# Tuning a minibinder against a Bacteroidota plasmid stabilization protein

The target is a plasmid stabilization system protein from Bacteroidota, possibly just one domain of it. Its site is formed by two helices and the short loop between them, where hydrophobic side chains lie among charged and polar ones.

Target sequence: MNYTRIVKPEAELDILRSAQWYERKQQDLGLRFLDEVEEKLDLITSNPLHYQVRYNTIRFSLIKHFPYAIHFIVEDKNVVVLAVLGTREDPDKWQ

Starting binder, 85 residues: SREEAERIVRRLLERMEEAGEKRRRRIVRLIKHRLQQEVGPEDEEEFDGLEAILEDMASRKVSRREVEEMIRLVRSFLEEVERRR

The binder's first helix sits by target Glu23, Arg24 and Asp28, while its second runs across the site from Asp35 to Leu16 and Gln20. All structures here are computed, and every verdict on binding comes from a predicted score for the interface, with nothing measured. Each candidate is built on the current lead, initially the starting design, and compared with it.

## 1. Q37M

Binder Gln37, on the second helix, hydrogen bonds to target Gln20. With methionine in its place, computed binding is about level, so the starting design stays.

Met37 finds no lasting contact, and binder His33 also lets go of Gln20, while the backbone of binder Leu30 gains a hydrogen bond to it. The Gln37 bond appears dispensable, perhaps because another takes over.

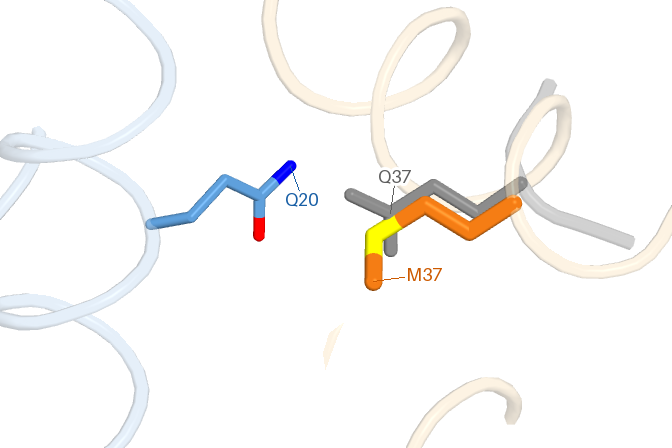
Q37M beside target Gln20, with the old side chain in gray, the new one in orange and target residues in blue. Each close-up shows one of several predicted models, with close polar atoms joined by dashes; the discussion ignores those that don't recur across predictions.

## 2. H33F

One helical turn back, binder His33 rests against target Leu16 and Gln20 and hydrogen bonds to the latter. Swapping it for phenylalanine sends computed binding sharply up, and this candidate becomes the current lead.

Phe33 gives up the hydrogen bond but covers Leu16, Arg17 and Gln20. Elsewhere, binder Arg23 now leans on target Leu31. A larger, nonpolar ring probably suits the surface formed by Leu16 and the carbon-rich stems of its neighbours.

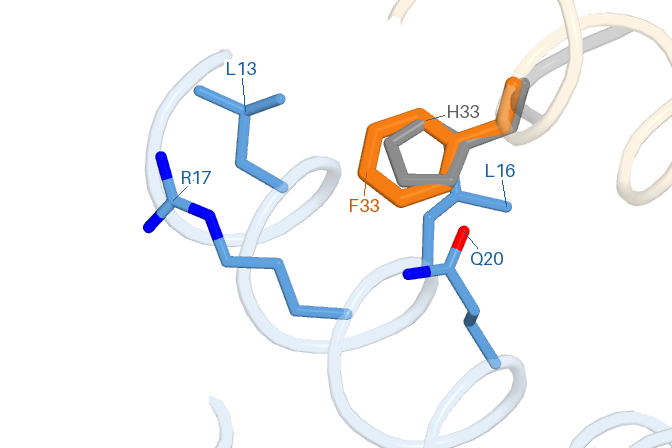
H33F with target Leu13, Leu16, Arg17 and Gln20.

## 3. I8R and R23I

Binder Ile8, on the first helix, touches target Arg24. Binder Arg23, on the second, lies against target Leu31 and forms a salt bridge with Asp35. The double swap is far inferior by the score and is dropped.

No reliable pose emerges, so there are no new contacts to read. Arg8 could repel target Arg24, and Ile23 cannot form a salt bridge, but this candidate does not separate the two effects.

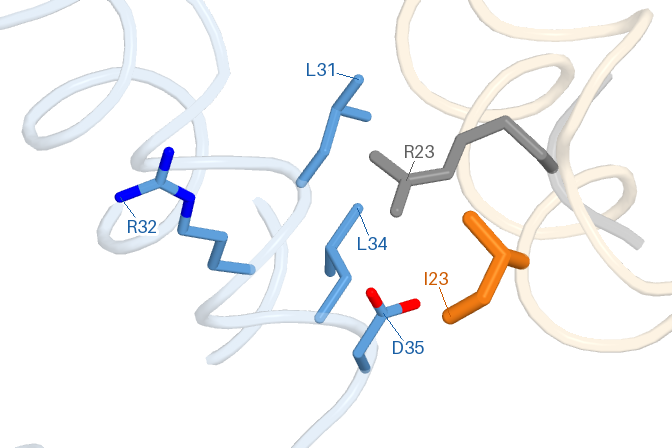
R23I with target Leu31, Arg32, Leu34 and Asp35.

## 4. F33M

Methionine replaces the binder ring that covers target Leu16, Arg17 and Gln20. Computed binding falls steeply, and Phe33 stays.

The binder cannot be placed with confidence. Methionine is hydrophobic but flexible, which suggests that this spot needs a particular shape as well as a greasy side chain.

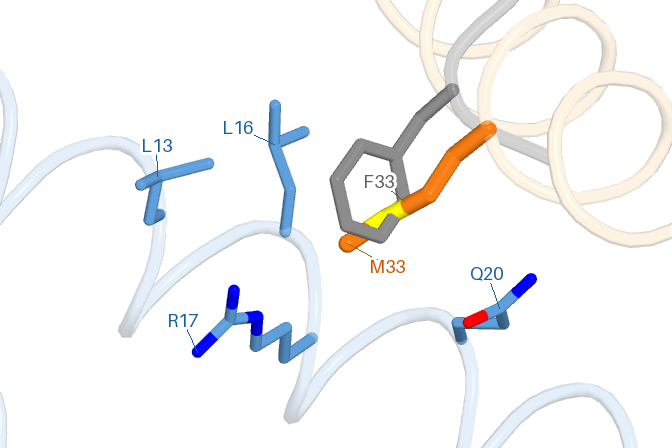
F33M with target Leu13, Leu16, Arg17 and Gln20.

## 5. L12D

Binder Leu12, on the first helix, nestles against target Glu23 and Leu31. Aspartate here is far inferior by the score, so the current lead is unchanged.

Asp12 puts a negative charge near Glu23, and binder Arg15 stops pressing against target Asp28. Repulsion, together with the lost hydrophobic contact at Leu31, is the likely cause.

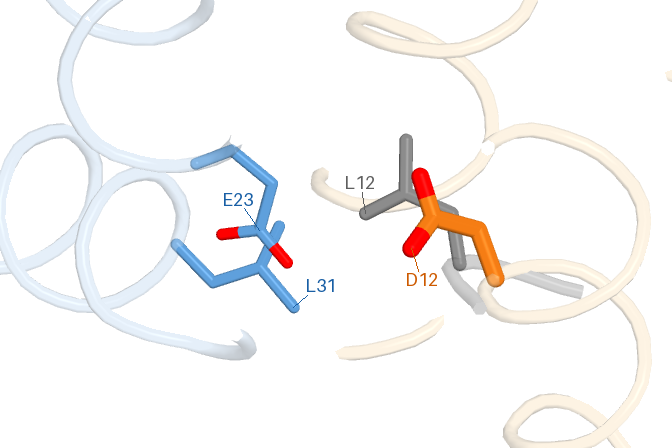
L12D with target Glu23 and Leu31.

## 6. F33E

This swap brings glutamate to the position where binder Phe33 meets target Leu16, Arg17 and Gln20. Computed binding goes down a long way, and the swap is discarded.

The predicted pose is too uncertain to interpret. Glutamate could in principle pair with Arg17, but that is probably a poor return for removing the ring from Leu16.

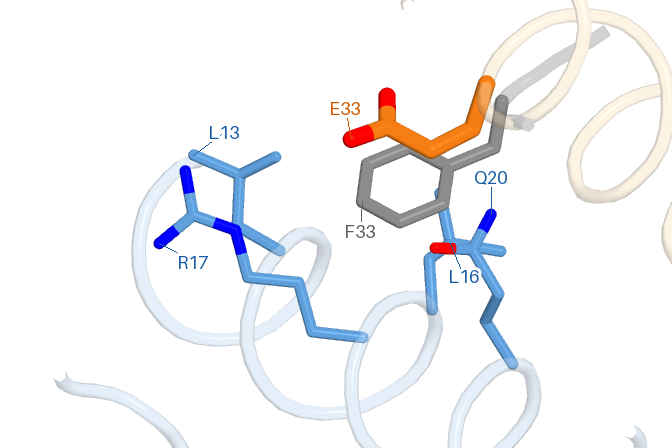
F33E with target Leu13, Leu16, Arg17 and Gln20.

## 7. I8V

Binder Ile8 rests on target Arg24, and valine shortens it by one carbon. The score is essentially unmoved, so the current lead keeps Ile8.

Val8 only grazes Arg24, and binder Arg15 no longer lies snugly against target Asp28. Isoleucine's contact seems to contribute little.

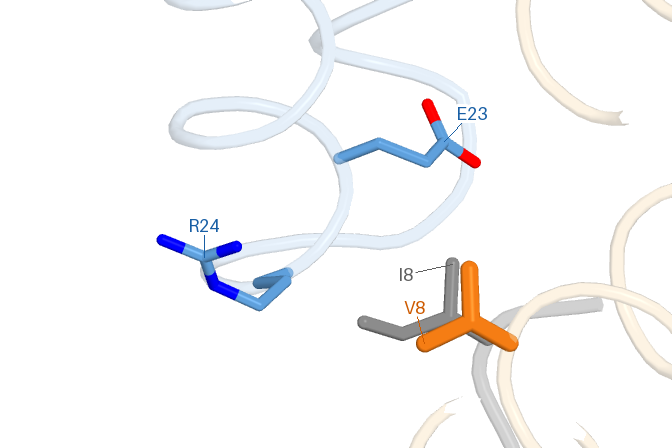
I8V with target Glu23 and Arg24.

## 8. R15P

Binder Arg15, on the first helix, lies against Asp28 in the target's loop and forms a salt bridge with it. Proline leaves computed binding about where it was and is not carried forward.

Pro15 has no persistent contact with the target, but binder Arg23 picks up a salt bridge to Asp28, which may compensate. Proline usually strains a helix, so a level interface score says little about how well this binder would fold.

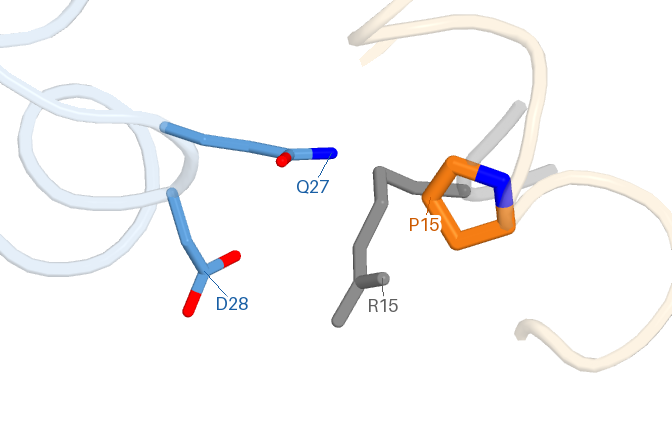
R15P with target Gln27 and Asp28.

## 9. F33L

Leucine takes the place of binder Phe33 over target Leu16, Arg17 and Gln20. By the score, the candidate is far inferior, and the current lead stands.

As with methionine, the prediction settles on no trustworthy pose. A branched hydrophobic side chain apparently cannot stand in for the flat ring.

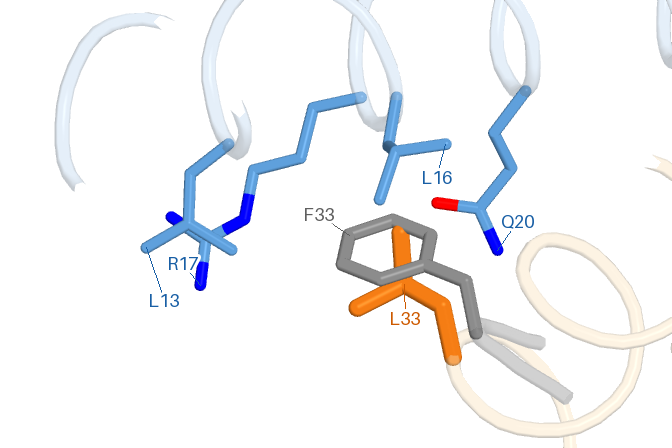
F33L with target Leu13, Leu16, Arg17 and Gln20.

## 10. E4D and R26H

Binder Glu4, on the first helix, forms a salt bridge with target Arg24. Binder Arg26, on the second, touches target Leu34 and Asp35 and pairs with the charge of Asp35. With both swapped, computed binding goes up, and this is now the current lead.

Asp4 keeps the bridge to Arg24. His26 contacts Leu34, Asp35 and Glu38, hydrogen bonding to both acids. Binder Lys22 also reaches Glu38, though binder Arg7 comes near the like-charged Arg24 and Arg15 loosens against Asp28. The wider contacts at position 26 are a plausible source of the gain, but this candidate alone cannot assign the credit.

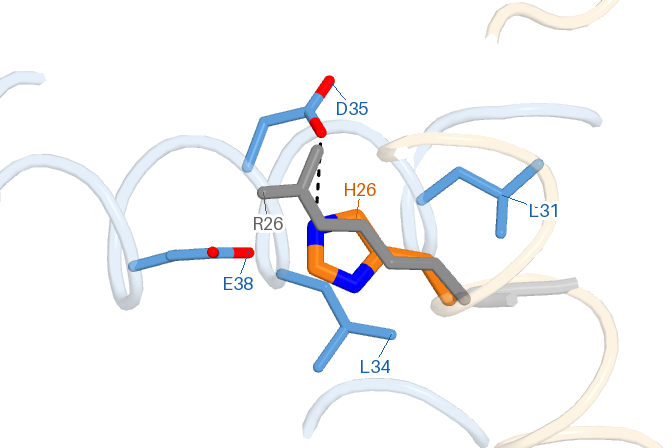
R26H with target Leu31, Leu34, Asp35 and Glu38.

## 11. H26N

Asparagine replaces binder His26, which touches target Leu34 and hydrogen bonds to Asp35 and Glu38. The two designs are roughly tied by the score, and His26 is retained.

Asn26 keeps the Leu34 contact and the bond to Asp35. Binder Arg29 gains a salt bridge to Glu38, and Arg15 settles back against Asp28. A compact hydrogen-bond donor seems to be enough here.

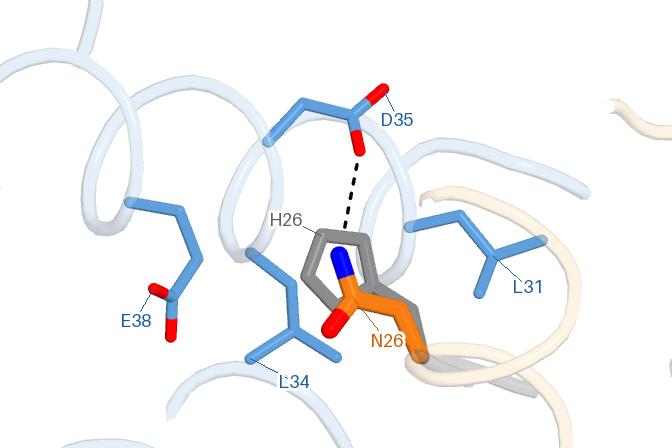
H26N with target Leu31, Leu34, Asp35 and Glu38.

## 12. F33L

The leucine swap is now made in the binder carrying Asp4 and His26, where Phe33 still covers target Leu16, Arg17 and Gln20. Computed binding drops heavily, and the swap is set aside.

This time there is a pose: Leu33 touches the same three residues, and binder Arg15 gains a hydrogen bond to target Gln27. Those contacts do not explain the loss, though leucine may cover the patch less fully than a ring.

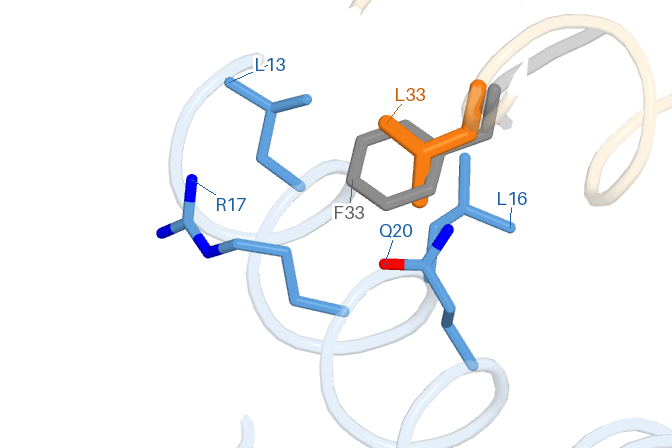
F33L with target Leu13, Leu16, Arg17 and Gln20.

## 13. L12I and F33I

Binder Leu12 contacts target Glu23 and Leu31, while Phe33 spans Leu16, Arg17 and Gln20. Changing both to isoleucine gives a candidate that is far inferior by the score, and neither swap is kept.

Ile12 touches only Glu23, and Ile33 only Leu16. Both positions lose coverage, but the other results at position 33 suggest that losing the ring could suffice, leaving the cost of L12I unknown.

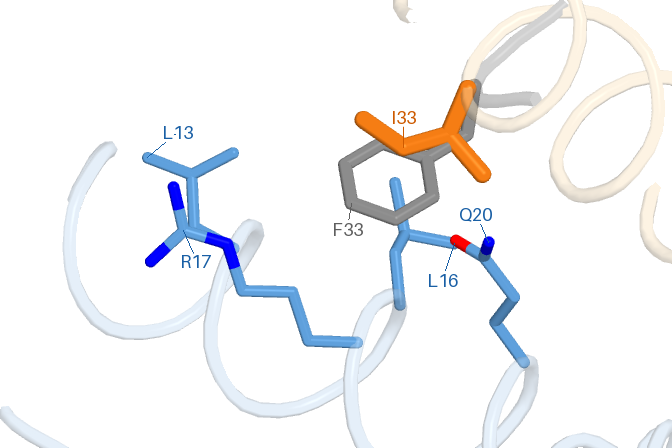
F33I with target Leu13, Leu16, Arg17 and Gln20.

## 14. H26E and L30W

Binder His26 sits by target Leu34, Asp35 and Glu38. One turn along, binder Leu30 touches Ala19 and Leu34 in the current lead. With glutamate and tryptophan at these positions, computed binding goes down and the current lead holds.

The binder shifts on the target. Trp30 contacts Ile15, Leu16 and Leu34 and hydrogen bonds to Glu38, while Glu26 lands near the negative Glu38 and Asp42. The first helix moves too, bringing binder Ile8 to target Ala19 and Gln20 and taking Leu12 off Glu23. Repulsion, excess bulk or both could be responsible.

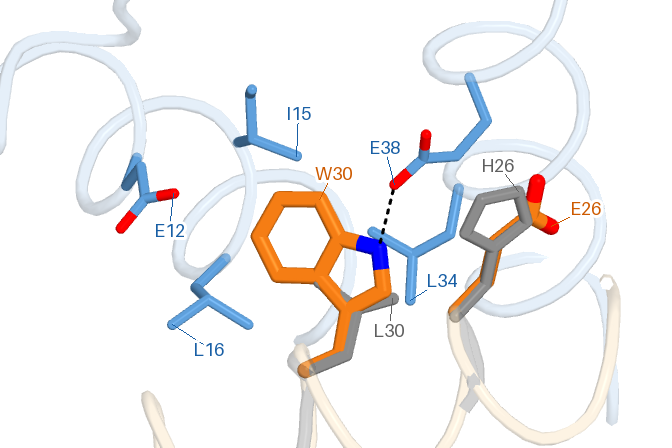
L30W and H26E with target Glu12, Ile15, Leu16, Leu34 and Glu38, the old binder laid onto the new pose.

## 15. R23L and F33M

Binder Arg23 touches target Leu31 and bridges to Asp35, and Phe33 lies over Leu16, Arg17 and Gln20. This pair of swaps proves far inferior by the score and is not adopted.

There is no dependable pose. F33M had the same effect alone in an earlier design, so little can be concluded about Leu23.

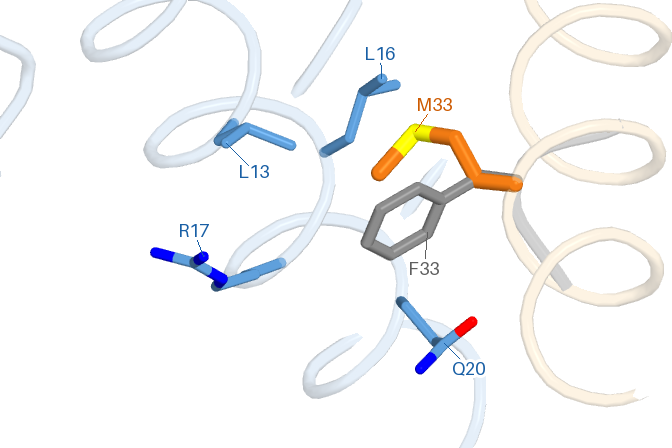
F33M with target Leu13, Leu16, Arg17 and Gln20, the variant laid onto the earlier design's pose.

## 16. R23V

Here binder Arg23, with its Leu31 contact and Asp35 salt bridge, is the only residue changed. Valine makes no real difference to computed binding, and Arg23 stays.

Val23 just brushes Leu31. Binder Lys22 leaves Glu38 to bridge to Asp35, His26 loses its hydrogen bond to Asp35, and Arg15 closes in on Asp28. The neighbouring lysine seems able to cover for the arginine, hinting that Arg8 may have been the larger problem in candidate 3.

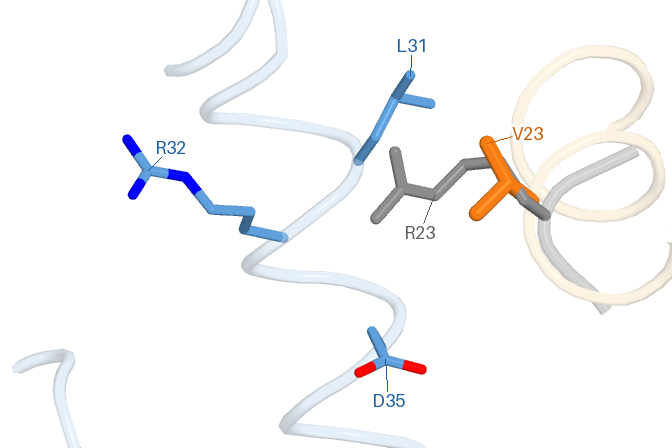
R23V with target Leu31, Arg32 and Asp35.

## 17. I8F

Phenylalanine replaces binder Ile8, whose one partner is target Arg24. The candidate is superior by the score and takes over as the current lead.

Phe8 reaches Gln20 and Glu23 as well as Arg24. Binder Leu30 also gains contact with Gln20 and Glu23, and binder Arg7 is no longer close to Arg24. The ring probably spreads over side-chain stems that isoleucine and valine are too small to cover.

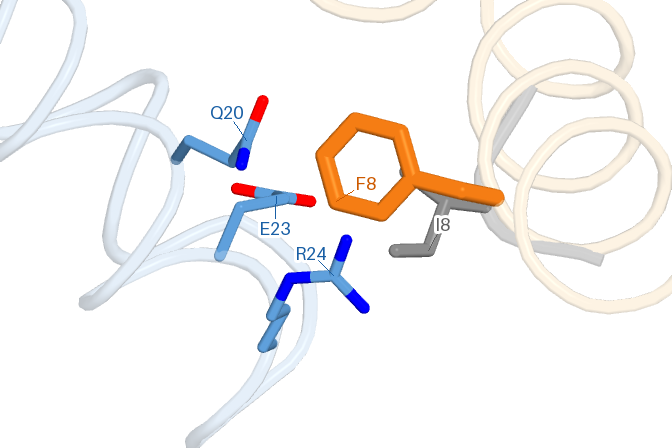
I8F with target Gln20, Glu23 and Arg24.

## 18. D4E

Binder Asp4, which pairs with target Arg24, returns to the original glutamate. Computed binding holds about steady, and the current lead keeps Asp4.

Glu4 makes the same salt bridge, so either acid appears to serve. This points to R26H as the main contributor in candidate 10, although the comparison is made with Phe8 present.

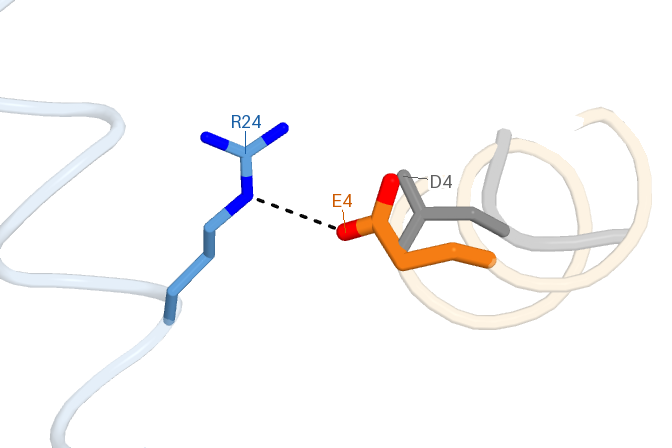
D4E with target Arg24.

## 19. H26A and F33H

Binder His26 touches target Leu34, Asp35 and Glu38, with a hydrogen bond to Asp35, while Phe33 covers Leu16, Arg17 and Gln20. Alanine and histidine together are inferior by the score, so neither is carried forward.

Ala26 retains only Leu34. His33 touches Leu16 and Gln20 and restores the hydrogen bond to Gln20, but misses Arg17. Undoing H33F probably accounts for some of the decline, and the share due to Ala26 is unresolved.

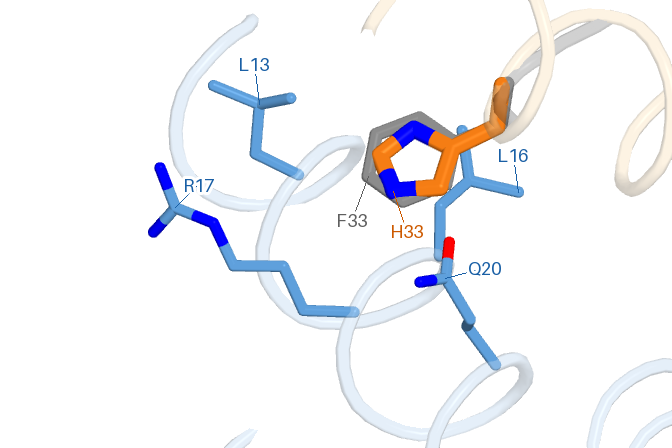
F33H with target Leu13, Leu16, Arg17 and Gln20.

## What the predictions favor

The best design overall is candidate 17, carrying E4D, I8F, R26H and H33F. It is far superior to the start by the score, and its interface is predicted with confidence.

Final sequence: SREDAERFVRRLLERMEEAGEKRRRHIVRLIKFRLQQEVGPEDEEEFDGLEAILEDMASRKVSRREVEEMIRLVRSFLEEVERRR

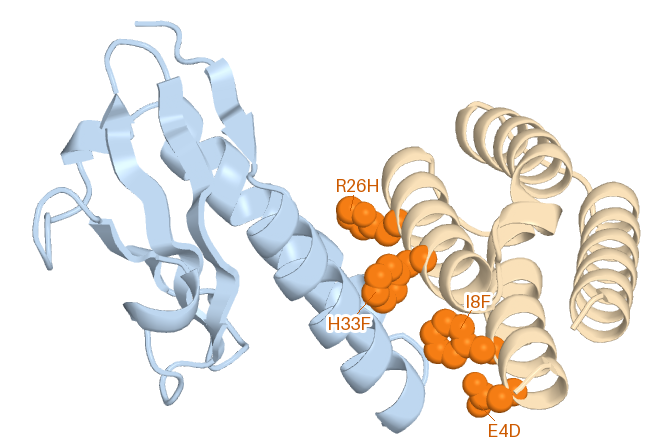
The whole final complex, with the target in pale blue, the binder in pale orange and side chains that differ from the start as orange spheres.

Above all, the predictions favor aromatic rings lying along the target helix that runs through Leu16 and Arg24. Binder Phe33, over Leu16, Arg17 and Gln20, matters most: histidine is a weaker fit, and methionine, leucine and glutamate each cut computed binding severely. Phe8 adds a second ring over Gln20, Glu23 and Arg24.

The binder's Leu12, Ile27 and Leu30 supply the other hydrophobic contacts, around target Ala19, Glu23 and Leu31, though Ile27 is never varied. At position 26, the predictions favor a compact donor such as histidine or asparagine facing Leu34 and Asp35. Either acid at position 4 pairs with Arg24, and binder Arg15, Arg23 and Gln37 can each be changed singly at little computed cost.

The clearest things to avoid are losing the ring at position 33 and placing an acid at position 12, beside target Glu23. Arginine at 8, glutamate at 26 and tryptophan at 30 also deserve caution, though each is tested only alongside another swap.